# Shaping a nanobody against a DUF4258 protein

The target, a bacterial DUF4258 domain-containing protein: MGSPEYVLTQHAREVLEKRGIPLEWIERALAFPETVEKDRVDPSLEHRLVRIPERGKVLRVVVNPKPHPMRVVTVFLDQRVVL

The starting binder, a nanobody: QVQLVESGGGLVQAGGSLRLSCAASGYISSIYAMGWYRQAPGKERELVAGILLSVSRTYYADSVKGRFTISRDNAKNTVYLQMNSLKPEDTAVYYCAAFRLRSPSDAYWGQGTQVTVSS

Predicted complex (target, then binder):
Amino acid sequence: MGSPEYVLTQHAREVLEKRGIPLEWIERALAFPETVEKDRVDPSLEHRLVRIPERGKVLRVVVNPKPHPMRVVTVFLDQRVVL
Amino acid sequence: QVQLVESGGGLVQAGGSLRLSCAASGYISSIYAMGWYRQAPGKERELVAGILLSVSRTYYADSVKGRFTISRDNAKNTVYLQMNSLKPEDTAVYYCAAFRLRSPSDAYWGQGTQVTVSS
Repeated sequence: MGSPEYVLTQHAREVLEKRGIPLEWIERALAFPETVEKDRVDPSLEHRLVRIPERGKVLRVVVNPKPHPMRVVTVFLDQRVVL
Repeated sequence: QVQLVESGGGLVQAGGSLRLSCAASGYISSIYAMGWYRQAPGKERELVAGILLSVSRTYYADSVKGRFTISRDNAKNTVYLQMNSLKPEDTAVYYCAAFRLRSPSDAYWGQGTQVTVSS
């Protein structure tokens, strides 16, 4: 196994555990996002969005793509977005 | 910088099978993931199946789970889509795509291969 391309912050890991978000969904959003948006406040961050049919919601993964490894800052299921 | 060449499309009767191939060449060390997308006339392009190259983790659209299998030949830098139990609604142009983790919006795309499933 080579060097990781991304890591989750402590906060992001805690969110995955509390919300029951499988890592597979995070990886799907990182690799195959349906939409990529810039963060409105922090220009170092972007949001990668993917539909999660199992929950009827959109997963929003907030990442900082600049560092090596790339950092997943937080995640959540967003009911306000329709893709 | 990365070229993708699809093959394997064609006309098949419902219930039949096809195997699509996508050969990648060029600067392939930058590619994090590859996927198959499809687009029927008047529809949006949708992800059918995807694979993360380093760990071989796979993803499928619900409409194809159990019928389609994505796989990779590490030695040939080729990704396959085995399509079984084909239905008329699978009719579409199928595209191979390759993605870099840091810039997924700048994906590389093949030219597409037509799959037509007759009833």

Numbering runs sequentially along each chain and follows no antibody scheme. Every structure and outcome here is computed, with no affinity measurement behind it.

The site spans a helical face of the target (Glu24, Glu27, Arg28, Leu30, Ala31), the adjoining Phe32 and Pro33, strand residues Tyr6, Val36, Arg48 and Met70, and loop residues including Glu5 and Pro65 to Pro69. The binder's CDR2 lies along the helix, CDR1 sits near Ala31 and Phe32, and CDR3 reaches toward the strands and the His68 loop. Each mutant is built on the running best and compared with it.

## The helix and the target's Phe32

Bearing Y59W and S105W, the binder is predicted to bind far less strongly. Its Tyr59 in CDR2 rests against the target's Glu24, Glu27, Arg28 and Phe32 and hydrogen-bonds to Glu27, whereas Trp59 keeps only Arg28. In CDR3, Trp105 gains contact with the target's Val36 and Glu46. The larger ring at 59 may fit the helix poorly, though either edit could be responsible.

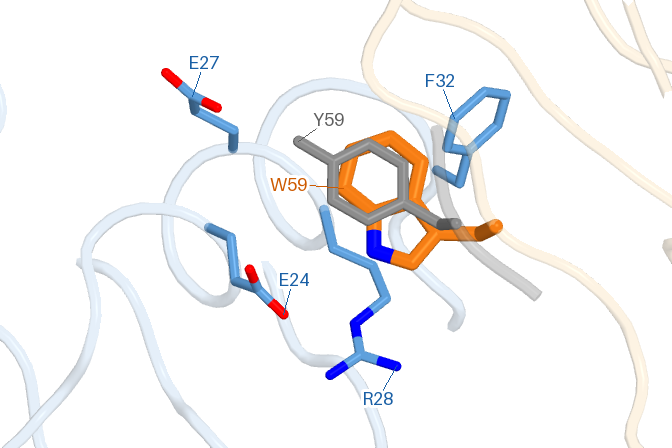
Y59W near the target's Glu24, Glu27, Arg28 and Phe32, with the old side chain gray, the new one orange and target residues blue. The close-ups each come from a single predicted structure, whose polar contacts are dashed; the text follows the consensus of the predictions, so the two can differ.

Were the binder to take on F99K, the predicted result would be improved binding, so this mutant becomes the running best. Lys99 in CDR3 lies against the target's Phe32, as Phe99 does. The gains appear elsewhere: the binder's Arg57 reaches Glu24, Tyr59 hydrogen-bonds to the Glu24 backbone, and Leu101 meets Tyr6. A flexible lysine may let the surrounding loops settle more closely.

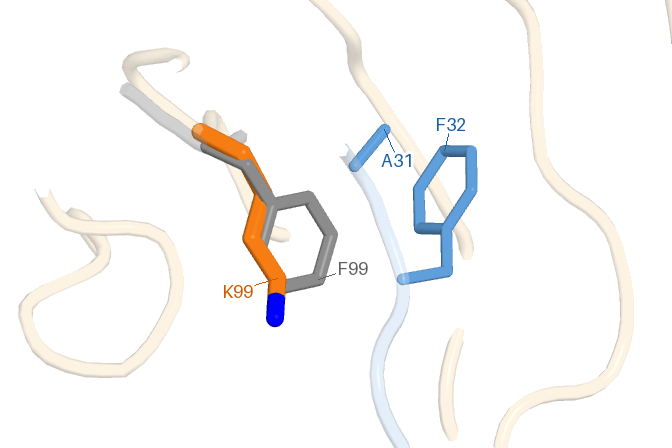
F99K beside the target's Ala31 and Phe32.

Following Y59D and S103Q, predicted binding is greatly reduced. No reliable pose emerges, so the new contacts cannot be read. Aspartate removes the binder's Tyr59 ring and would bring negative charge toward the target's Glu24 and Glu27, a plausible cost. The binder's Ser103 in CDR3 only grazes Arg48, and the effect of glutamine there cannot be separated.

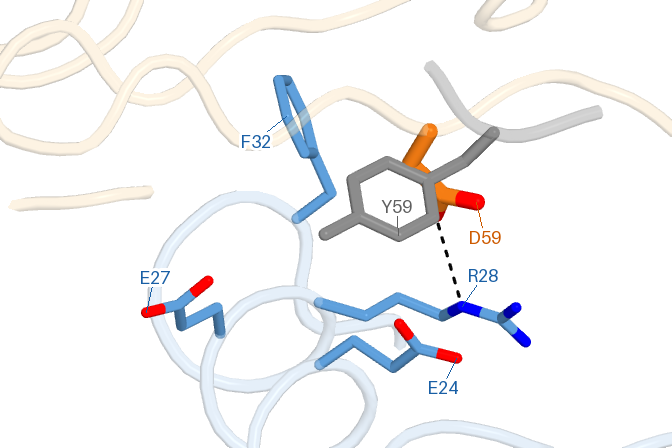
Y59D with the target's Glu24, Glu27, Arg28 and Phe32.

## CDR3 and its neighbors, from Glu5 to the His68 loop

With Y32V and R102I, modelled binding deteriorates sharply, and the binder cannot be placed with confidence. In the running best, its Tyr32 in CDR1 covers the target's Ala31, while its Arg102 hydrogen-bonds to His68 and the backbones of Pro65, Lys66 and Pro67. Arginine's several donors suit such a loop, and isoleucine's side chain has none. That loss probably matters, although removing the CDR1 ring may contribute.

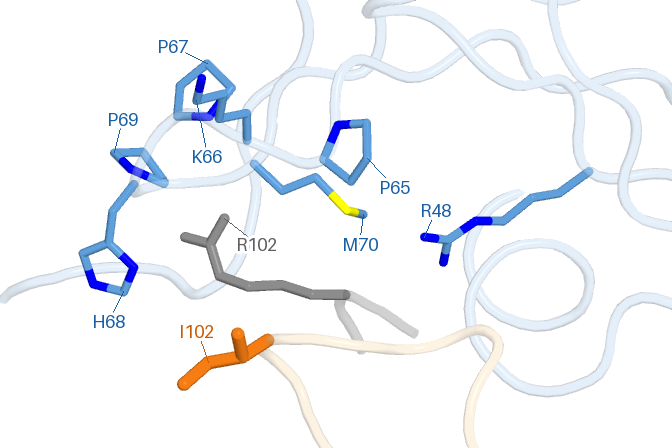
R102I laid onto the earlier design's pose, with the target's Arg48 and Pro65 through Met70.

Carrying G35F and P104K, the binder is expected to bind much more weakly. Its placement is again uncertain. The binder's Gly35 in CDR1 brushes the target's Phe32, and its Pro104 nestles against Pro33 and Arg48. A new ring at 35 could crowd the interface, while lysine would loosen CDR3 and put positive charge near Arg48.

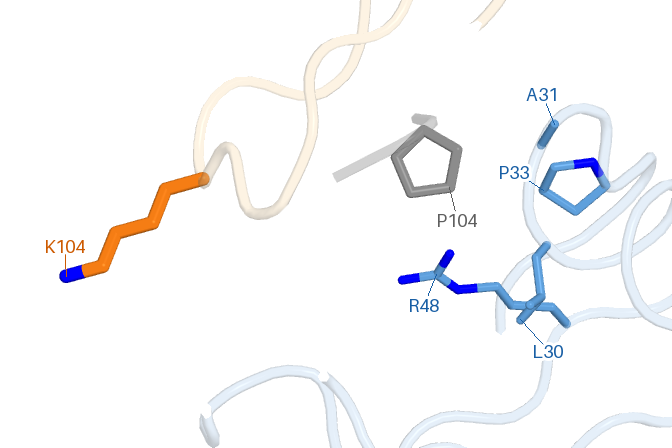
P104K laid onto the earlier design's pose, near the target's Leu30, Ala31, Pro33 and Arg48.

Adopting I51L and L101Y would bring a large predicted loss of binding. Position 51 in CDR2 skims the target's Phe32 before and after. The binder's Leu101 fits among Glu5, Tyr6, Leu30 and Met70; Tyr101 gives up Met70, reaches Ala31, and adds hydrogen bonds to Glu5 and Glu27. However, the pose shifts, breaking the binder's Arg57 salt bridge to Glu27 and its Tyr59 bond to Glu24. The new contacts seem to come at the expense of the established fit.

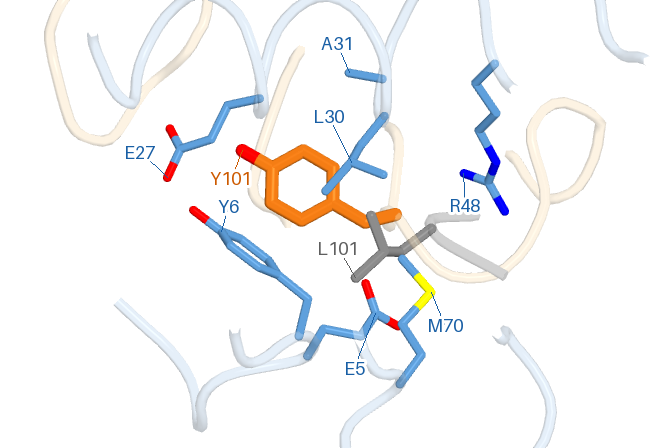
L101Y among the target's Glu5, Tyr6, Glu27, Leu30, Ala31, Arg48 and Met70.

After Y32F and L52V, predicted binding is enhanced, and both edits join the running best. Where the binder's Tyr32 contacts only Ala31, its new Phe32 also meets the target's Glu5 and Tyr6. Val52 in CDR2 has less contact with Glu27 than Leu52 does. Shedding the hydroxyl may seat the ring better, but neither edit is tested alone.

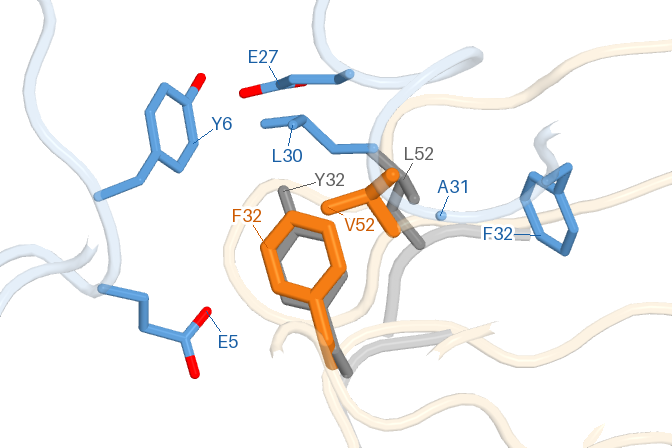
Y32F and L52V with the target's Glu5, Tyr6, Glu27, Leu30, Ala31 and Phe32.

## CDR2 and the rim of the interface

With T58S, computed binding holds roughly steady, and the running best is retained. Neither threonine nor serine at this CDR2 position makes lasting contact with the target, which probably explains why losing a methyl group matters little.

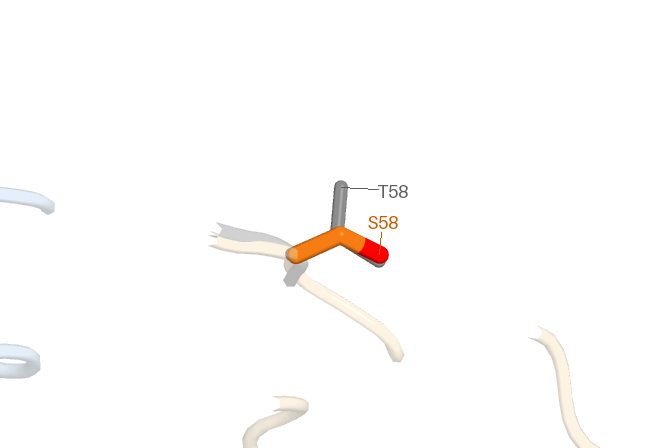
T58S, with no target residue close enough to be drawn.

Bearing I51Y and L101S, the binder is predicted to bind much less strongly. Its Tyr51 still only grazes the target's Phe32. Ser101 keeps Met70 and the backbone bond to Arg48 and hydrogen-bonds to Glu5, but gives up Tyr6 and Leu30. Despite small packing gains elsewhere, the binder's Arg102 loses its hydrogen bond to His68. Leucine may fill this spot better than either serine or tyrosine, although both replacements come with an edit at 51.

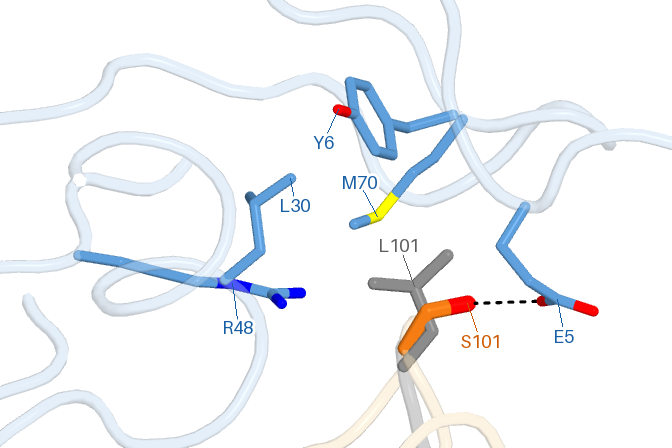
L101S among the target's Glu5, Tyr6, Leu30, Arg48 and Met70.

Were the binder to take on G35T and I51P, predicted binding would fall steeply. No dependable pose is found. Both original residues make only glancing contact with the target's Phe32, so lost contacts explain little. Added bulk at 35 or proline's backbone restriction at 51 may distort the binder's own surface.

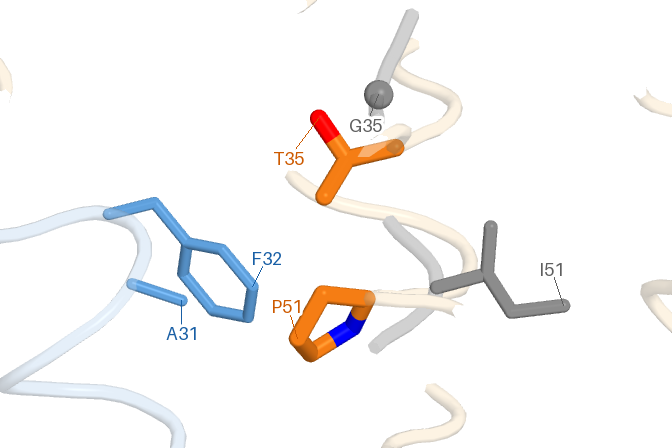
I51P and G35T near the target's Ala31 and Phe32.

Following G50E and S103G, modelled binding is sharply reduced. The binder adopts a different pose: Glu50 in CDR2 meets the target's Pro22 and the Leu23 backbone, and Gly103 forms a backbone hydrogen bond with Tyr6. Originally these positions just brush the target's Phe32 and Arg48, respectively. There may be no room for a charged side chain beside that ring, and glycine could also slacken CDR3.

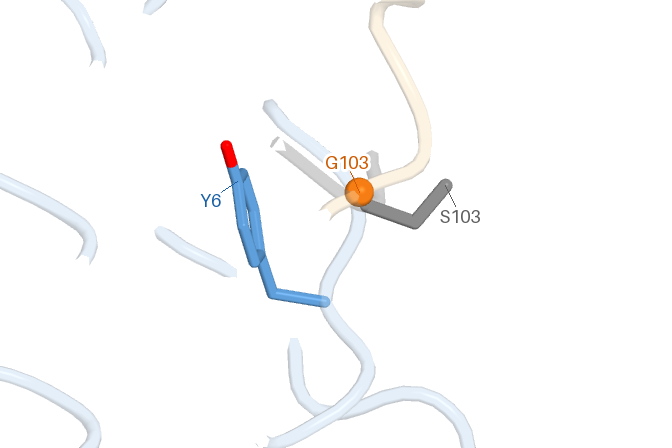
S103G near the target's Tyr6, with the old binder laid onto the new pose.

## Around Ala31 and the flanking contacts

With A33S and A107P, predicted binding improves over the running best, and both edits are carried forward. Ser33 in CDR1 keeps alanine's contact with the target's Phe32 and adds a hydrogen bond to the Ala31 backbone. Position 107 has no stable target contact either way, though proline might stiffen CDR3. The binder's Val52 now rests on Glu27, while its Arg102 loses a backbone bond to Arg48. The serine bond is an appealing explanation, but the edits share the credit.

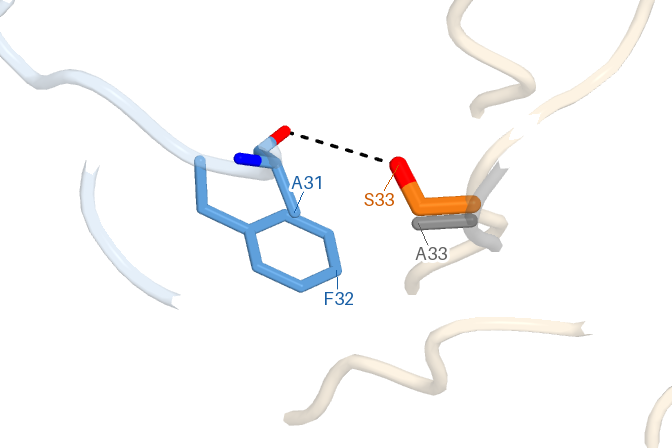
A33S beside the target's Ala31 and Phe32.

Carrying Y59A and S105V, the binder is expected to bind far more weakly. Its Ala59 retains only the target's Arg28, losing Phe32 and the hydrogen bonds to Glu24 and Glu27, and Val52 slips off Glu27. Val105 gains contact with the target's Val36. Larger, acidic and smaller replacements for Tyr59 all fare badly, suggesting that its ring and hydroxyl both matter, though each comes with a second edit.

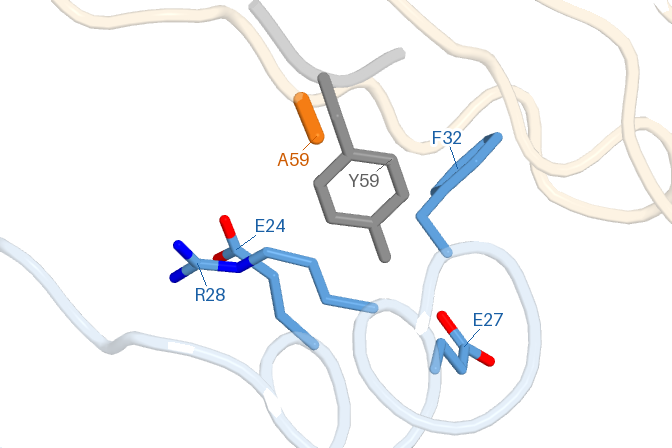
Y59A with the target's Glu24, Glu27, Arg28 and Phe32.

Introducing R57G and K99P would cause a large predicted loss of binding. Glycine removes the binder's Arg57 salt bridge to Glu27, and Tyr59 loses its bond to Glu24. Pro99 presses on the target's Ala31 and Phe32, which Lys99 by now touches only lightly. CDR1 trades Glu5 and Tyr6 for residues nearer the target's N-terminus. Both the missing charge pair and a constrained CDR3 backbone are plausible causes.

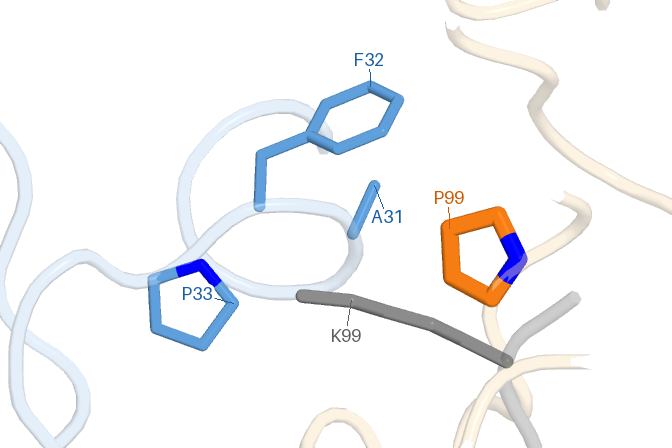
K99P beside the target's Ala31, Phe32 and Pro33.

After S33W and R102F, computed binding is greatly reduced, and no trustworthy pose remains. Tryptophan puts a bulky ring where the binder's small Ser33 bonds to the Ala31 backbone. Phenylalanine, like isoleucine earlier, cannot supply the hydrogen bonds that the binder's Arg102 offers the His68 loop. Either change could unseat the binder.

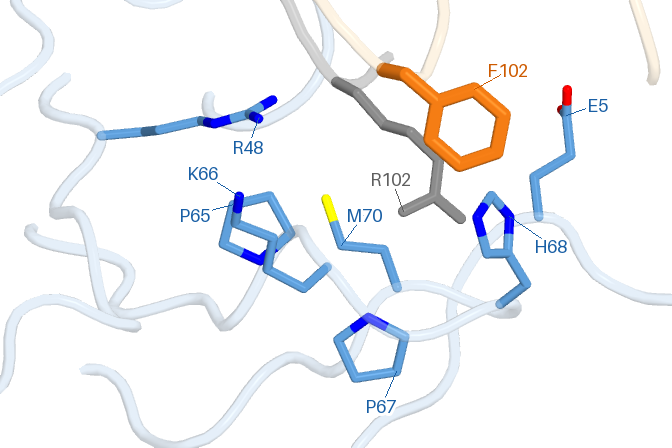
R102F laid onto the earlier design's pose, with the target's Glu5, Arg48, Pro65 through His68, and Met70.

With S33D and P104R, predicted binding deteriorates markedly. The binder moves to another pose, where Asp33 only skims the target's Pro22 and Leu23, and Arg104 skims Val7 and Pro69. Charged aspartate is a poor donor for the Ala31 backbone oxygen, and arginine, like lysine at 104, may be repelled by the target's Arg48.

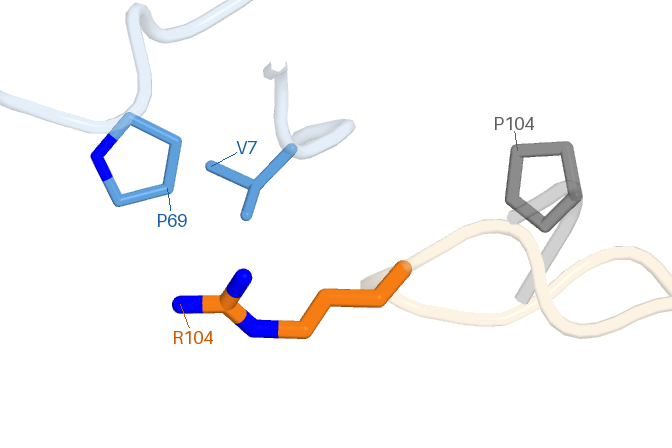
P104R near the target's Val7 and Pro69, with the old binder laid onto the new pose.

## What the target wants from a binder

The best design overall carries Y32F, A33S, L52V, F99K and A107P. It is predicted to bind far better than the start, with a confidently modelled interface.

Its sequence: QVQLVESGGGLVQAGGSLRLSCAASGYISSIFSMGWYRQAPGKERELVAGIVLSVSRTYYADSVKGRFTISRDNAKNTVYLQMNSLKPEDTAVYYCAAKRLRSPSDPYWGQGTQVTVSS

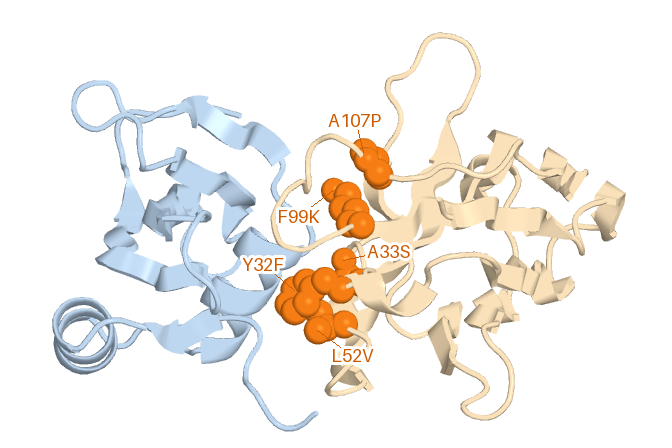
The whole final complex, with the target pale blue, the binder pale orange and side chains that differ from the start as orange spheres.

Along the target's helix, the predictions favor a positive Arg57 paired with Glu27, a modest hydrophobic Val52 beside it, and Tyr59 supplying both a ring and hydrogen bonds. In CDR1, they favor phenylalanine at 32 against the target's Glu5, Tyr6 and Ala31, and a small donor, Ser33, for the Ala31 backbone. That serine and the framework's Leu47 also help cover the target's Phe32.

In CDR3, they favor lysine over phenylalanine at 99, the only gain traced to a single edit. They also favor medium-sized, hydrophobic Leu101 against Tyr6 and Met70, Arg102 bonding to the His68 loop, and compact, uncharged Pro104 against Pro33 and Arg48.

With the caution that these lessons come from paired edits, the predictions argue against bulk or charge at binder position 33, replacing Gly35, Gly50 or Ile51, positive charge at 104, and trading the polar contacts of Arg57, Tyr59 or Arg102 for extra packing elsewhere.